The target was the pilus assembly protein from Paraburkholderia, possibly represented here by a single domain.

Target sequence: MPAATELGHTFELQAGLSLEQQLQSWAHDAGWTLTWNLTDDWVVPGNKSYGTDFAQAAQQVIEQAANNGADIRADLYSGNRSLVVHQAGAVR

The binder was a nanobody, a single antibody domain of 120 residues, numbered here sequentially along the chain shown.

Starting design: QVQLQESGGGLVQAGGSLRLSCAASGSVSSIYTMGWYRQAPGKQRELVAAISSDGITIYANSVKGRFTISRDNAANTVYLQMNSLKPEDTAVYYCNVGLLRRGPRLVAYWGQGTQVTVSS

All structures and all changes in binding described below were computed, not measured.

The modelled site on the target combined helical residues (Glu20, Gln21, Gln22, Ser25, His28 and Asp29) with two loop stretches, one from Gln14 to Ser18 and the other from Thr39 to Val43. The first stretch is small and largely apolar. The second carries two acids, Asp40 and Asp41, followed by the apolar Trp42 and Val43.

The starting design sat across both. In its first binding loop (CDR1), Tyr32 lay against target Gly16 and Val43. In the second (CDR2), Ile56 touched Leu17, and Ile58 touched Leu17 and Gln22. In the third (CDR3), Arg105 formed a salt bridge with Asp40, while Leu106 packed against Ser18, Trp42 and Val43. The backbones of Pro104 and Leu106 hydrogen-bonded to those of Val43 and Asp41. Framework residues completed the contact: Glu46 and Asn61 hydrogen-bonded to His28 and Asp29, and Tyr37 and Leu47 rested on Gln21. Asn96, in CDR3, also hydrogen-bonded to Gln21.

In each trial, mutations were made to the working design, meaning the best design found up to that point.

## Trial 1: position 56

Isoleucine 56 was mutated to arginine, and predicted binding to the target was greatly enhanced. The mutation was carried forward. In CDR2, Ile56 had packed only on target Leu17. Arg56 kept that contact, added Gly16, and hydrogen-bonded to the backbone of Ala15. The longer side chain probably helped by reaching more of this loop. Elsewhere, binder Leu47, Ile58 and Pro104 gained contacts with Gln24, Gln21 and Val43 respectively, while Asn96 lost its hydrogen bond to Gln21.

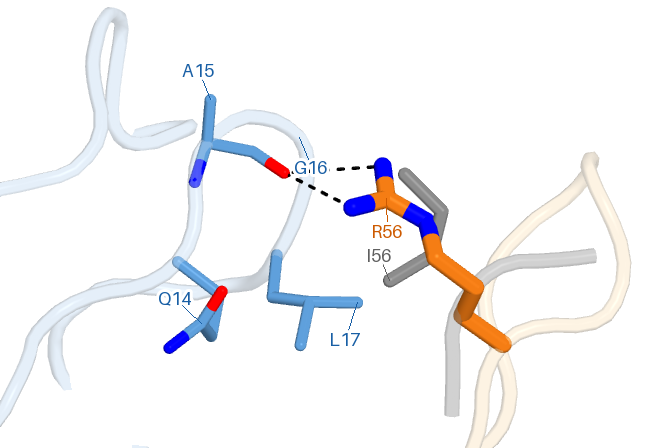
Close-up of isoleucine 56 to arginine, with the old side chain in gray, the new one in orange and target residues Gln14, Ala15, Gly16 and Leu17 in blue. Each close-up shows one of several predicted models, with close polar atoms joined by dashes; only those that persist from model to model count as bonds in the text.

## Trial 2: position 28

The valine 28 to threonine variant looked like neither a better nor a worse binder than the working design, as far as the prediction could tell. It was not carried forward. Residue 28 lies in CDR1, and neither valine nor threonine made a steady contact with the target. Exchanging an apolar side chain for a polar one of similar size therefore probably had little to act on at the interface.

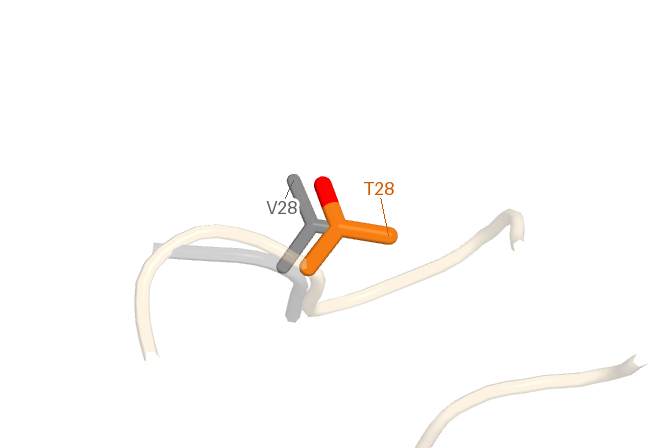
Close-up of valine 28 to threonine, where no target residue is close enough to be drawn.

## Trial 3: position 106

Scoring leucine 106 to valine suggested much poorer predicted binding to the target, and the working design was kept. In CDR3, Leu106 had packed on target Ser18, Asp41, Trp42 and Val43, with a backbone-to-backbone hydrogen bond to Asp41. The valine variant could not be placed reliably, so its contacts cannot be compared directly. Valine is smaller than leucine, and may have filled this largely apolar spot less well.

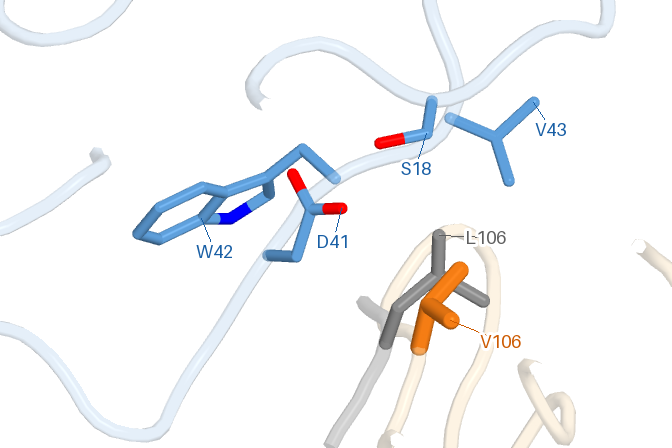
Close-up of leucine 106 to valine, with target residues Ser18, Asp41, Trp42 and Val43.

## Trial 4: position 105

With arginine 105 mutated to leucine, the interface was computed to be about as stable as before. The mutation was not adopted. Arg105, in CDR3, had packed on target Asp40 and formed a salt bridge with it. Leu105 lost the salt bridge but still touched Asp40 and gained contact with Trp42. Apolar contact with the tryptophan may have made up for the lost charge pairing.

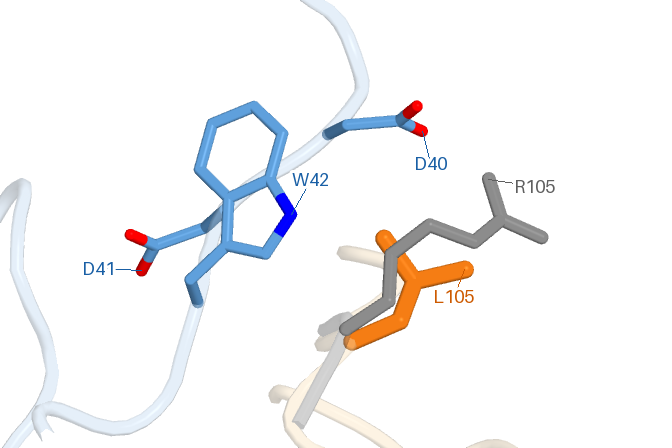
Close-up of arginine 105 to leucine, with target residues Asp40, Asp41 and Trp42.

## Trial 5: positions 107 and 108

The variant combining valine 107 to arginine with alanine 108 to histidine was, set against the working design, a stronger predicted binder of the target. Both mutations were carried forward. These neighbors in CDR3 had made only marginal contact: Val107 with target Thr39 and Asp40, Ala108 with Thr39. Arg107 now formed a salt bridge with Asp40, and His108 packed on and hydrogen-bonded to Asp41. The side chain of Pro104 lost its packing on Val43. Polar groups suited to neighboring acids plausibly explain the gain, but the two mutations were made together and their shares cannot be separated.

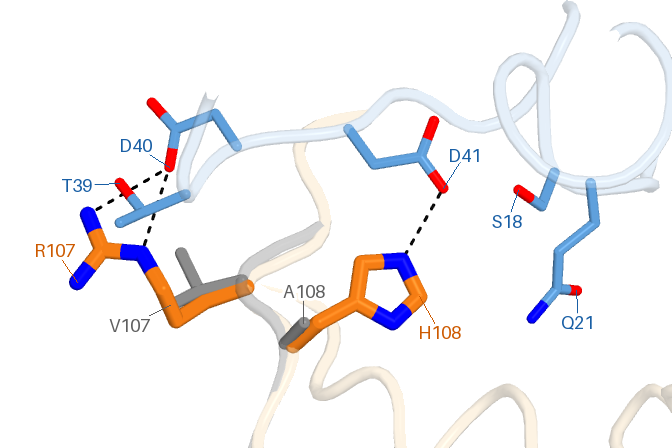
Close-up of valine 107 to arginine and alanine 108 to histidine, with target residues Ser18, Gln21, Thr39, Asp40 and Asp41.

## Trial 6: position 56

Arginine 56 to isoleucine, which restored the starting residue, rendered the binder much less potent at binding the target, according to the prediction. Arginine was kept. In the working design, Arg56 hydrogen-bonded to the backbone of target Ala15 and packed on Leu17. Ile56 only grazed Ala15, Gly16 and Leu17. The shorter side chain probably left this loop poorly covered.

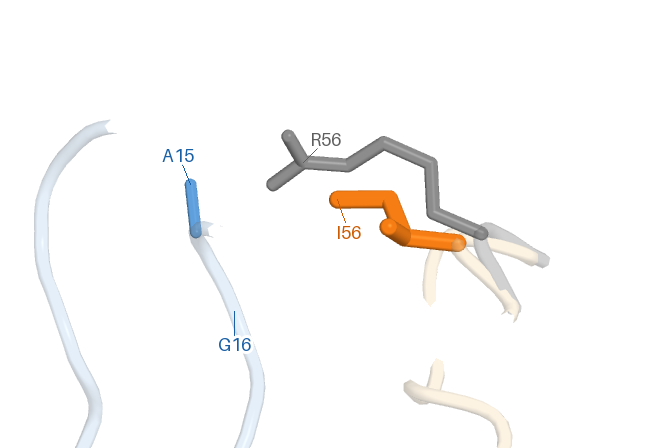
Close-up of arginine 56 to isoleucine, with the old binder laid onto the new pose and target residues Ala15 and Gly16 drawn.

## Trial 7: position 52

Serine 52 was mutated to aspartate, and predicted binding to the target was diminished. The working design stayed as it was. Ser52, in CDR2, had made only slight contact with target Gly16 and Leu17. Asp52 packed more closely on Leu17, so the loss did not come from missing contact. A negative charge set against an apolar leucine is a likely mismatch.

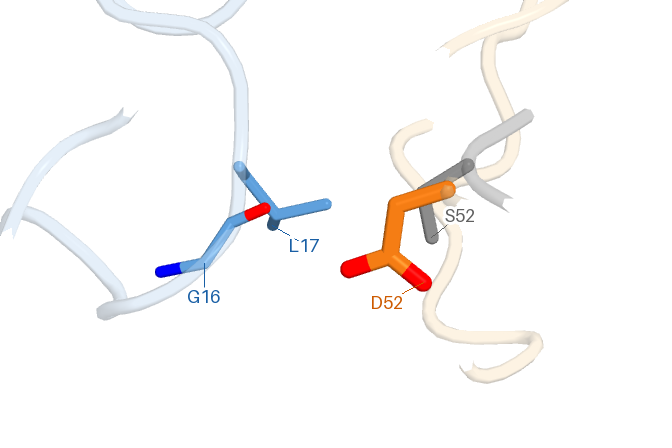
Close-up of serine 52 to aspartate, with target residues Gly16 and Leu17.

## Trial 8: position 59

The tyrosine 59 to threonine variant looked like neither a better nor a worse binder than the working design in the prediction, and was set aside. Tyr59, at the end of CDR2, had only brushed target Ser25. Thr59 made no steady contact at all. The aromatic ring probably contributed little here, since it had scarcely engaged the target.

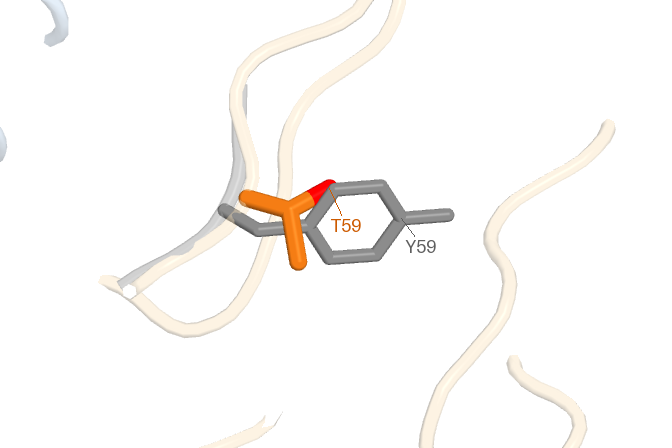
Close-up of tyrosine 59 to threonine, where no target residue is close enough to be drawn.

## Trial 9: positions 32 and 58

Scoring tyrosine 32 to serine together with isoleucine 58 to tyrosine suggested poorer predicted binding to the target. Neither mutation was carried forward. In CDR1, Tyr32 had hydrogen-bonded to the backbone of target Gly16 and packed on Gly16 and Val43, whereas Ser32 barely reached Val43. In CDR2, Ile58 had covered Leu17, Gln21 and Gln22, whereas Tyr58 packed on and hydrogen-bonded to Ser25 instead. Binder Tyr37 also lost a hydrogen bond to Glu20, and Arg56 exchanged Leu17 for Ala15. Thr33 and Ser52 gained contacts with Leu17 and Gly16. The pair offers no way to tell which mutation did the harm.

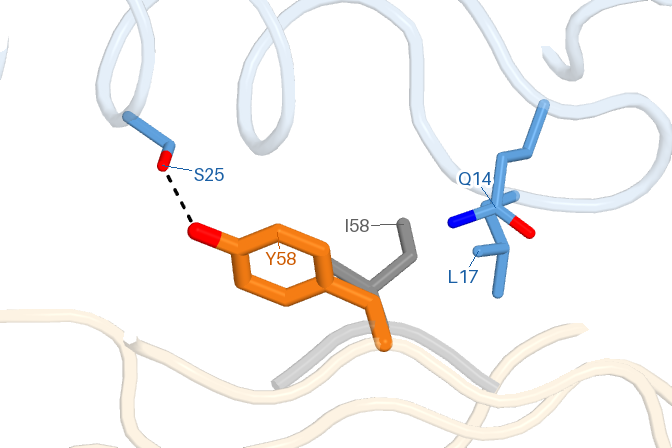
Close-up of isoleucine 58 to tyrosine, with the old binder laid onto the new pose and target residues Gln14, Leu17 and Ser25 drawn.

## Trial 10: position 106

With leucine 106 mutated to valine again, now alongside Arg107 and His108, the interface was predicted to be far less stable. Leucine was retained. This time the variant could be placed. Val106 kept the backbone-to-backbone hydrogen bond with target Asp41 and packed on Asp41 and Trp42, but lost Ser18 and Val43. New hydrogen bonds from Tyr32 to the backbone of Leu17 and from Thr33 to Gln21 did not rescue the score. The smaller side chain probably left part of the apolar contact unfilled.

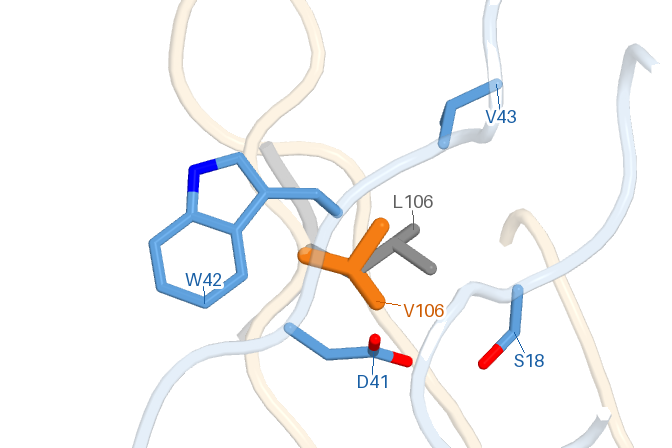
Close-up of leucine 106 to valine in the updated design, with target residues Ser18, Asp41, Trp42 and Val43.

## Trial 11: position 56

The arginine 56 to leucine variant, set against the working design, was predicted to be a roughly equivalent binder of the target. It was not adopted. Leu56 gave up the hydrogen bond to the backbone of target Ala15 but packed on both Gly16 and Leu17. Apolar packing on this loop may have offset the lost polar contact, which suggests that a positive charge was not essential here.

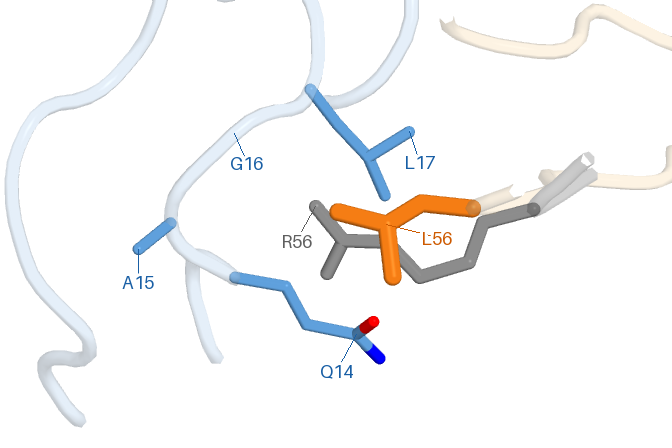
Close-up of arginine 56 to leucine, with target residues Gln14, Ala15, Gly16 and Leu17.

## Trial 12: position 32

Tyrosine 32 to lysine rendered the binder less potent at binding the target, by prediction, and the tyrosine stayed. Lys32 still packed on target Gly16 and Val43 but lost the hydrogen bond to the backbone of Gly16. A charged side chain was probably a poor partner for these two small, uncharged residues.

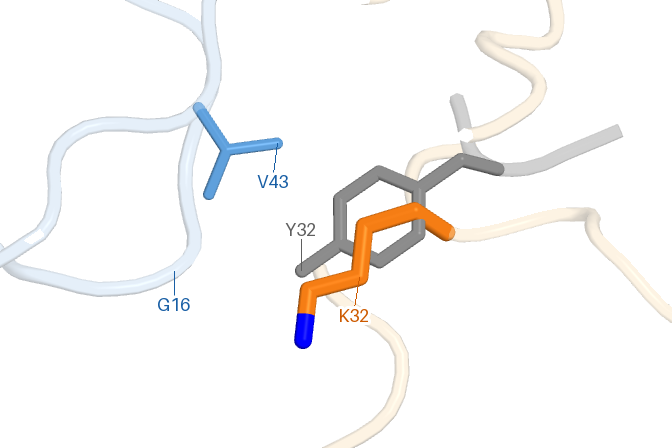
Close-up of tyrosine 32 to lysine, with target residues Gly16 and Val43.

## Trial 13: position 56

Arginine 56 was mutated to phenylalanine, and predicted binding to the target was greatly diminished. Arginine remained in place. Phe56 still packed on target Leu17 but lost the hydrogen bond to the backbone of Ala15. Being apolar was thus not enough at this position. The bulky, rigid ring may have fitted the loop badly, although the contacts alone do not prove it.

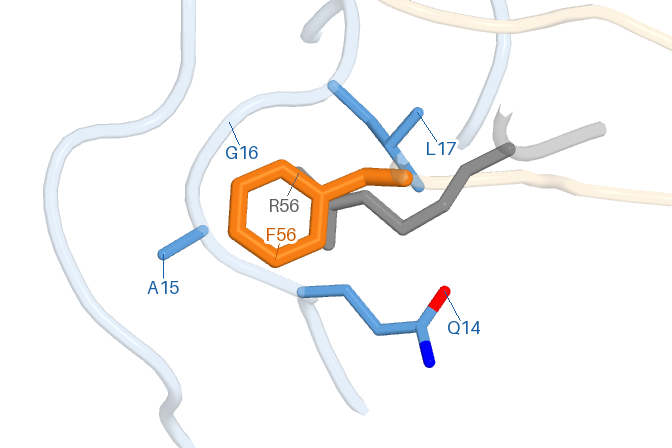
Close-up of arginine 56 to phenylalanine, with target residues Gln14, Ala15, Gly16 and Leu17.

## Trial 14: positions 56 and 104

The variant pairing arginine 56 to leucine with proline 104 to glycine looked like neither a better nor a worse binder than the working design in the prediction. Neither mutation was kept. Leu56 again packed on target Gly16 and Leu17. In CDR3, Gly104 preserved the backbone-to-backbone hydrogen bond with Val43 that Pro104 had made. Arg105 shifted its packing from Asp40 to Trp42. That preserved hydrogen bond may be why the loss of the proline ring was tolerated.

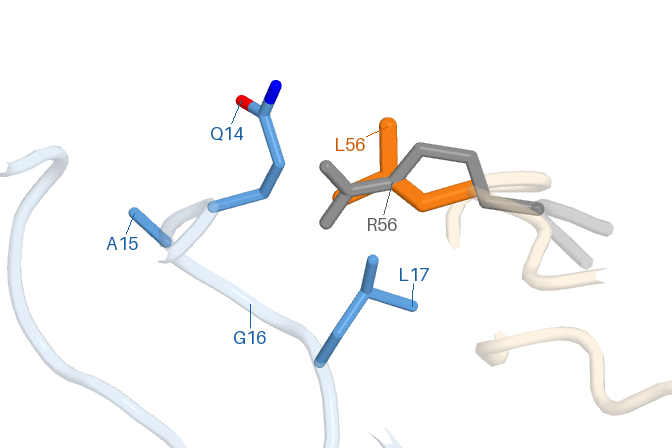
Close-up of arginine 56 to leucine in the paired variant, with target residues Gln14, Ala15, Gly16 and Leu17.

## Trial 15: position 32

Scoring tyrosine 32 to valine suggested roughly unchanged predicted binding to the target, and the working design was kept. Val32 lost the hydrogen bond to the backbone of target Gly16 and only grazed that residue. Tyr37 lost its hydrogen bond to Glu20, and Arg56 and Arg105 lost packing on Leu17 and Asp40. In return, Thr33 gained contact with Leu17, and Ser52 with Gly16 and Leu17. These new contacts may have compensated.

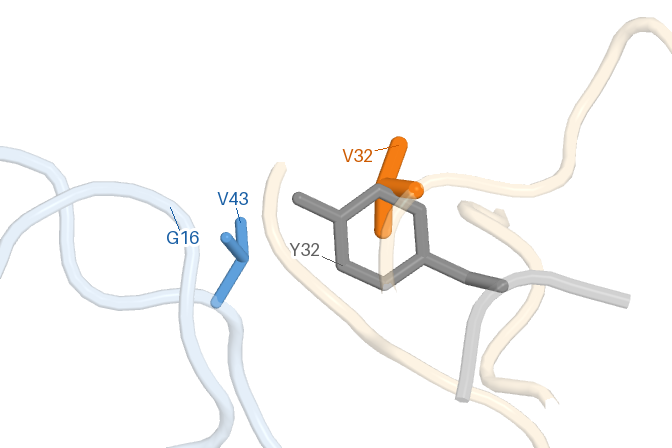
Close-up of tyrosine 32 to valine, with target residues Gly16 and Val43.

## Trial 16: position 106

With leucine 106 mutated to proline, the interface was predicted to be far less stable, and the mutation was rejected. Leu106 had combined broad side-chain packing with a backbone-to-backbone hydrogen bond to target Asp41. The proline variant gave no dependable placement, so the contacts do not show what failed. Proline's rigid ring may have been unsuited to this part of CDR3.

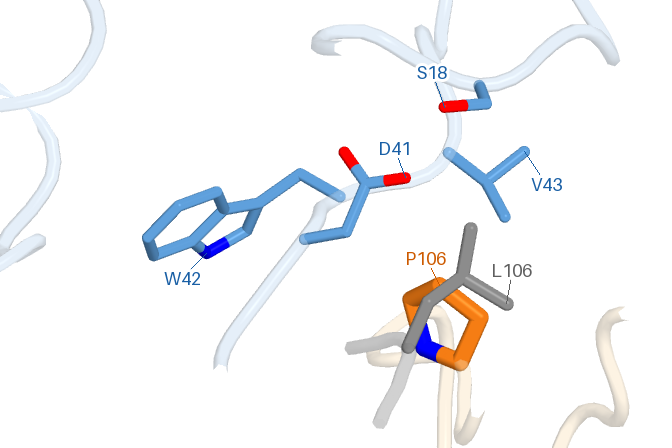
Close-up of leucine 106 to proline, with target residues Ser18, Asp41, Trp42 and Val43.

## Trial 17: position 58

The isoleucine 58 to leucine variant, set against the working design, was a stronger predicted binder of the target, and the mutation was carried forward. Ile58 had packed on target Leu17, Gln21 and Gln22. Leu58 kept the two glutamines but gave up Leu17, while neighboring Arg56 gained contact with Ala15. The two side chains are equally apolar and equal in size, and the contacts do not clearly account for the improvement.

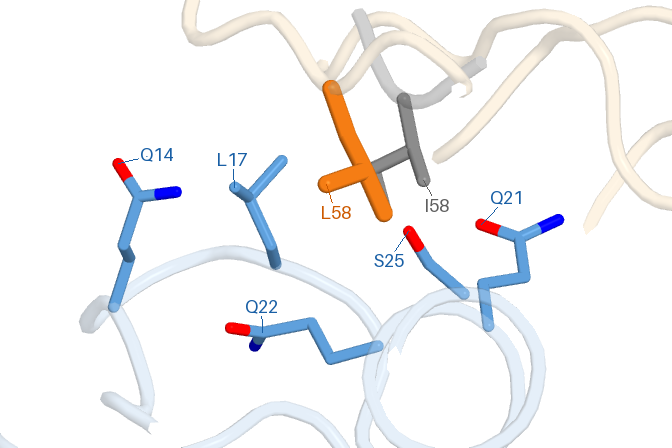
Close-up of isoleucine 58 to leucine, with target residues Gln14, Leu17, Gln21, Gln22 and Ser25.

## Trial 18: position 52

Serine 52 to glutamate rendered the binder much less potent at binding the target, according to the prediction. Serine was retained. Glu52 packed on target Leu17, where Ser52 had made only slight contact, and Arg56 lost its packing on Ala15. As with aspartate, a negative charge against the apolar leucine was probably unfavorable.

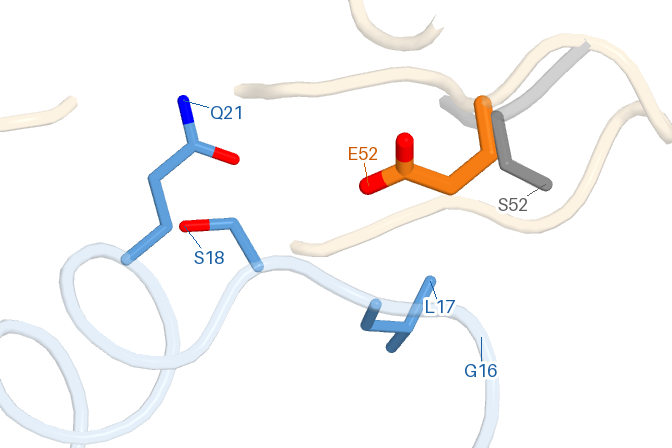
Close-up of serine 52 to glutamate, with target residues Gly16, Leu17, Ser18 and Gln21.

## Trial 19: positions 52 and 106

Serine 52 was mutated to tryptophan and leucine 106 to asparagine, and predicted binding to the target was greatly diminished. Neither mutation was adopted. The variant could not be placed reliably, so no new contacts can be described for Trp52 or Asn106. Asparagine is polar and would be expected to suit the apolar surroundings of Leu106 poorly, but the pairing leaves the share of each mutation open.

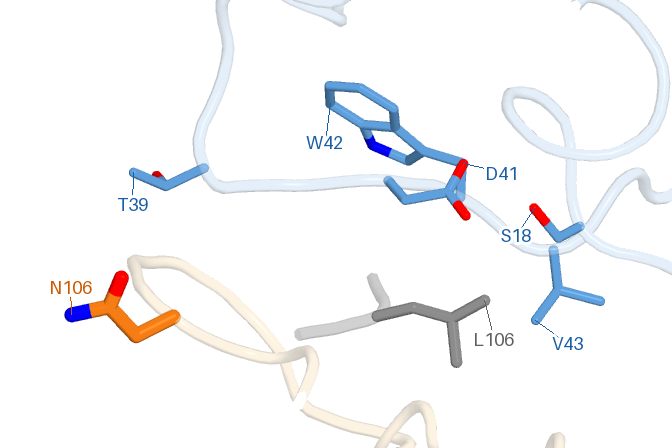
Close-up of leucine 106 to asparagine, with the variant laid onto the earlier design's pose and target residues Ser18, Thr39, Asp41, Trp42 and Val43 drawn.

## The best design

The best design was the one reached in trial 17. It carried four mutations relative to the start: isoleucine 56 to arginine, isoleucine 58 to leucine, valine 107 to arginine and alanine 108 to histidine. It was predicted to bind far better than the starting design, and its interface was modelled with confidence.

Final design: QVQLQESGGGLVQAGGSLRLSCAASGSVSSIYTMGWYRQAPGKQRELVAAISSDGRTLYANSVKGRFTISRDNAANTVYLQMNSLKPEDTAVYYCNVGLLRRGPRLRHYWGQGTQVTVSS

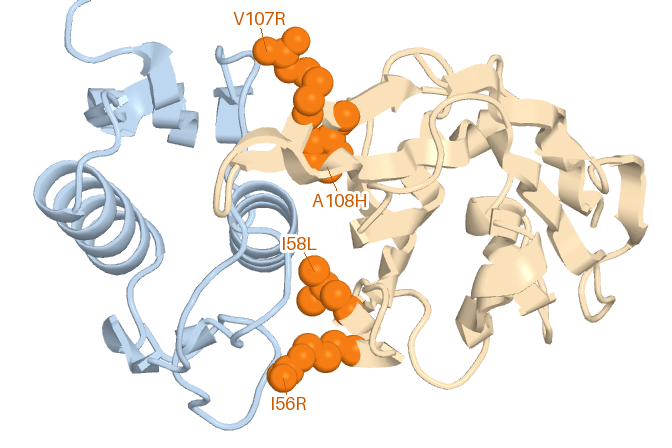
The whole final complex, with the target in pale blue, the binder in pale orange and the side chains that differ from the start shown as orange spheres.

## What this target wants from a binder

The predictions favored a binder that covers the small, apolar loop around Gly16 and Leu17 while presenting suitable polar groups to the acids at Asp40 and Asp41.

Position 106 was the most demanding. Leucine packed on Ser18, Asp41, Trp42 and Val43, and valine was much worse in two different backgrounds. Proline was also much worse, as was asparagine when paired with a change at position 52. The predictions favor keeping leucine.

Position 56 favored a side chain that spreads over the Ala15 to Leu17 loop. Arginine and leucine scored about equally, while isoleucine and phenylalanine were much worse. Neither charge nor apolar character alone decides the matter. At position 58, leucine was preferred to isoleucine. Tyrosine appeared only in a weaker double variant, so its own effect is unknown.

Arginine 107 and histidine 108 together improved the predicted binding, consistent with their contacts to Asp40 and Asp41, though their separate values were not tested. At position 105, arginine could pair with Asp40, but leucine served about as well.

Position 52 is best left as serine. Both acids weakened predicted binding beside Leu17, and tryptophan was never tested alone. At position 32, tyrosine or valine was acceptable and lysine was not, which argues against a positive charge near Gly16 and Val43. Serine there was tried only in combination.

Positions 28 and 59, which had little or no contact with the target, offered no predicted gain from the single substitution tried at each. The predictions favor spending effort on the residues that face the two target loops.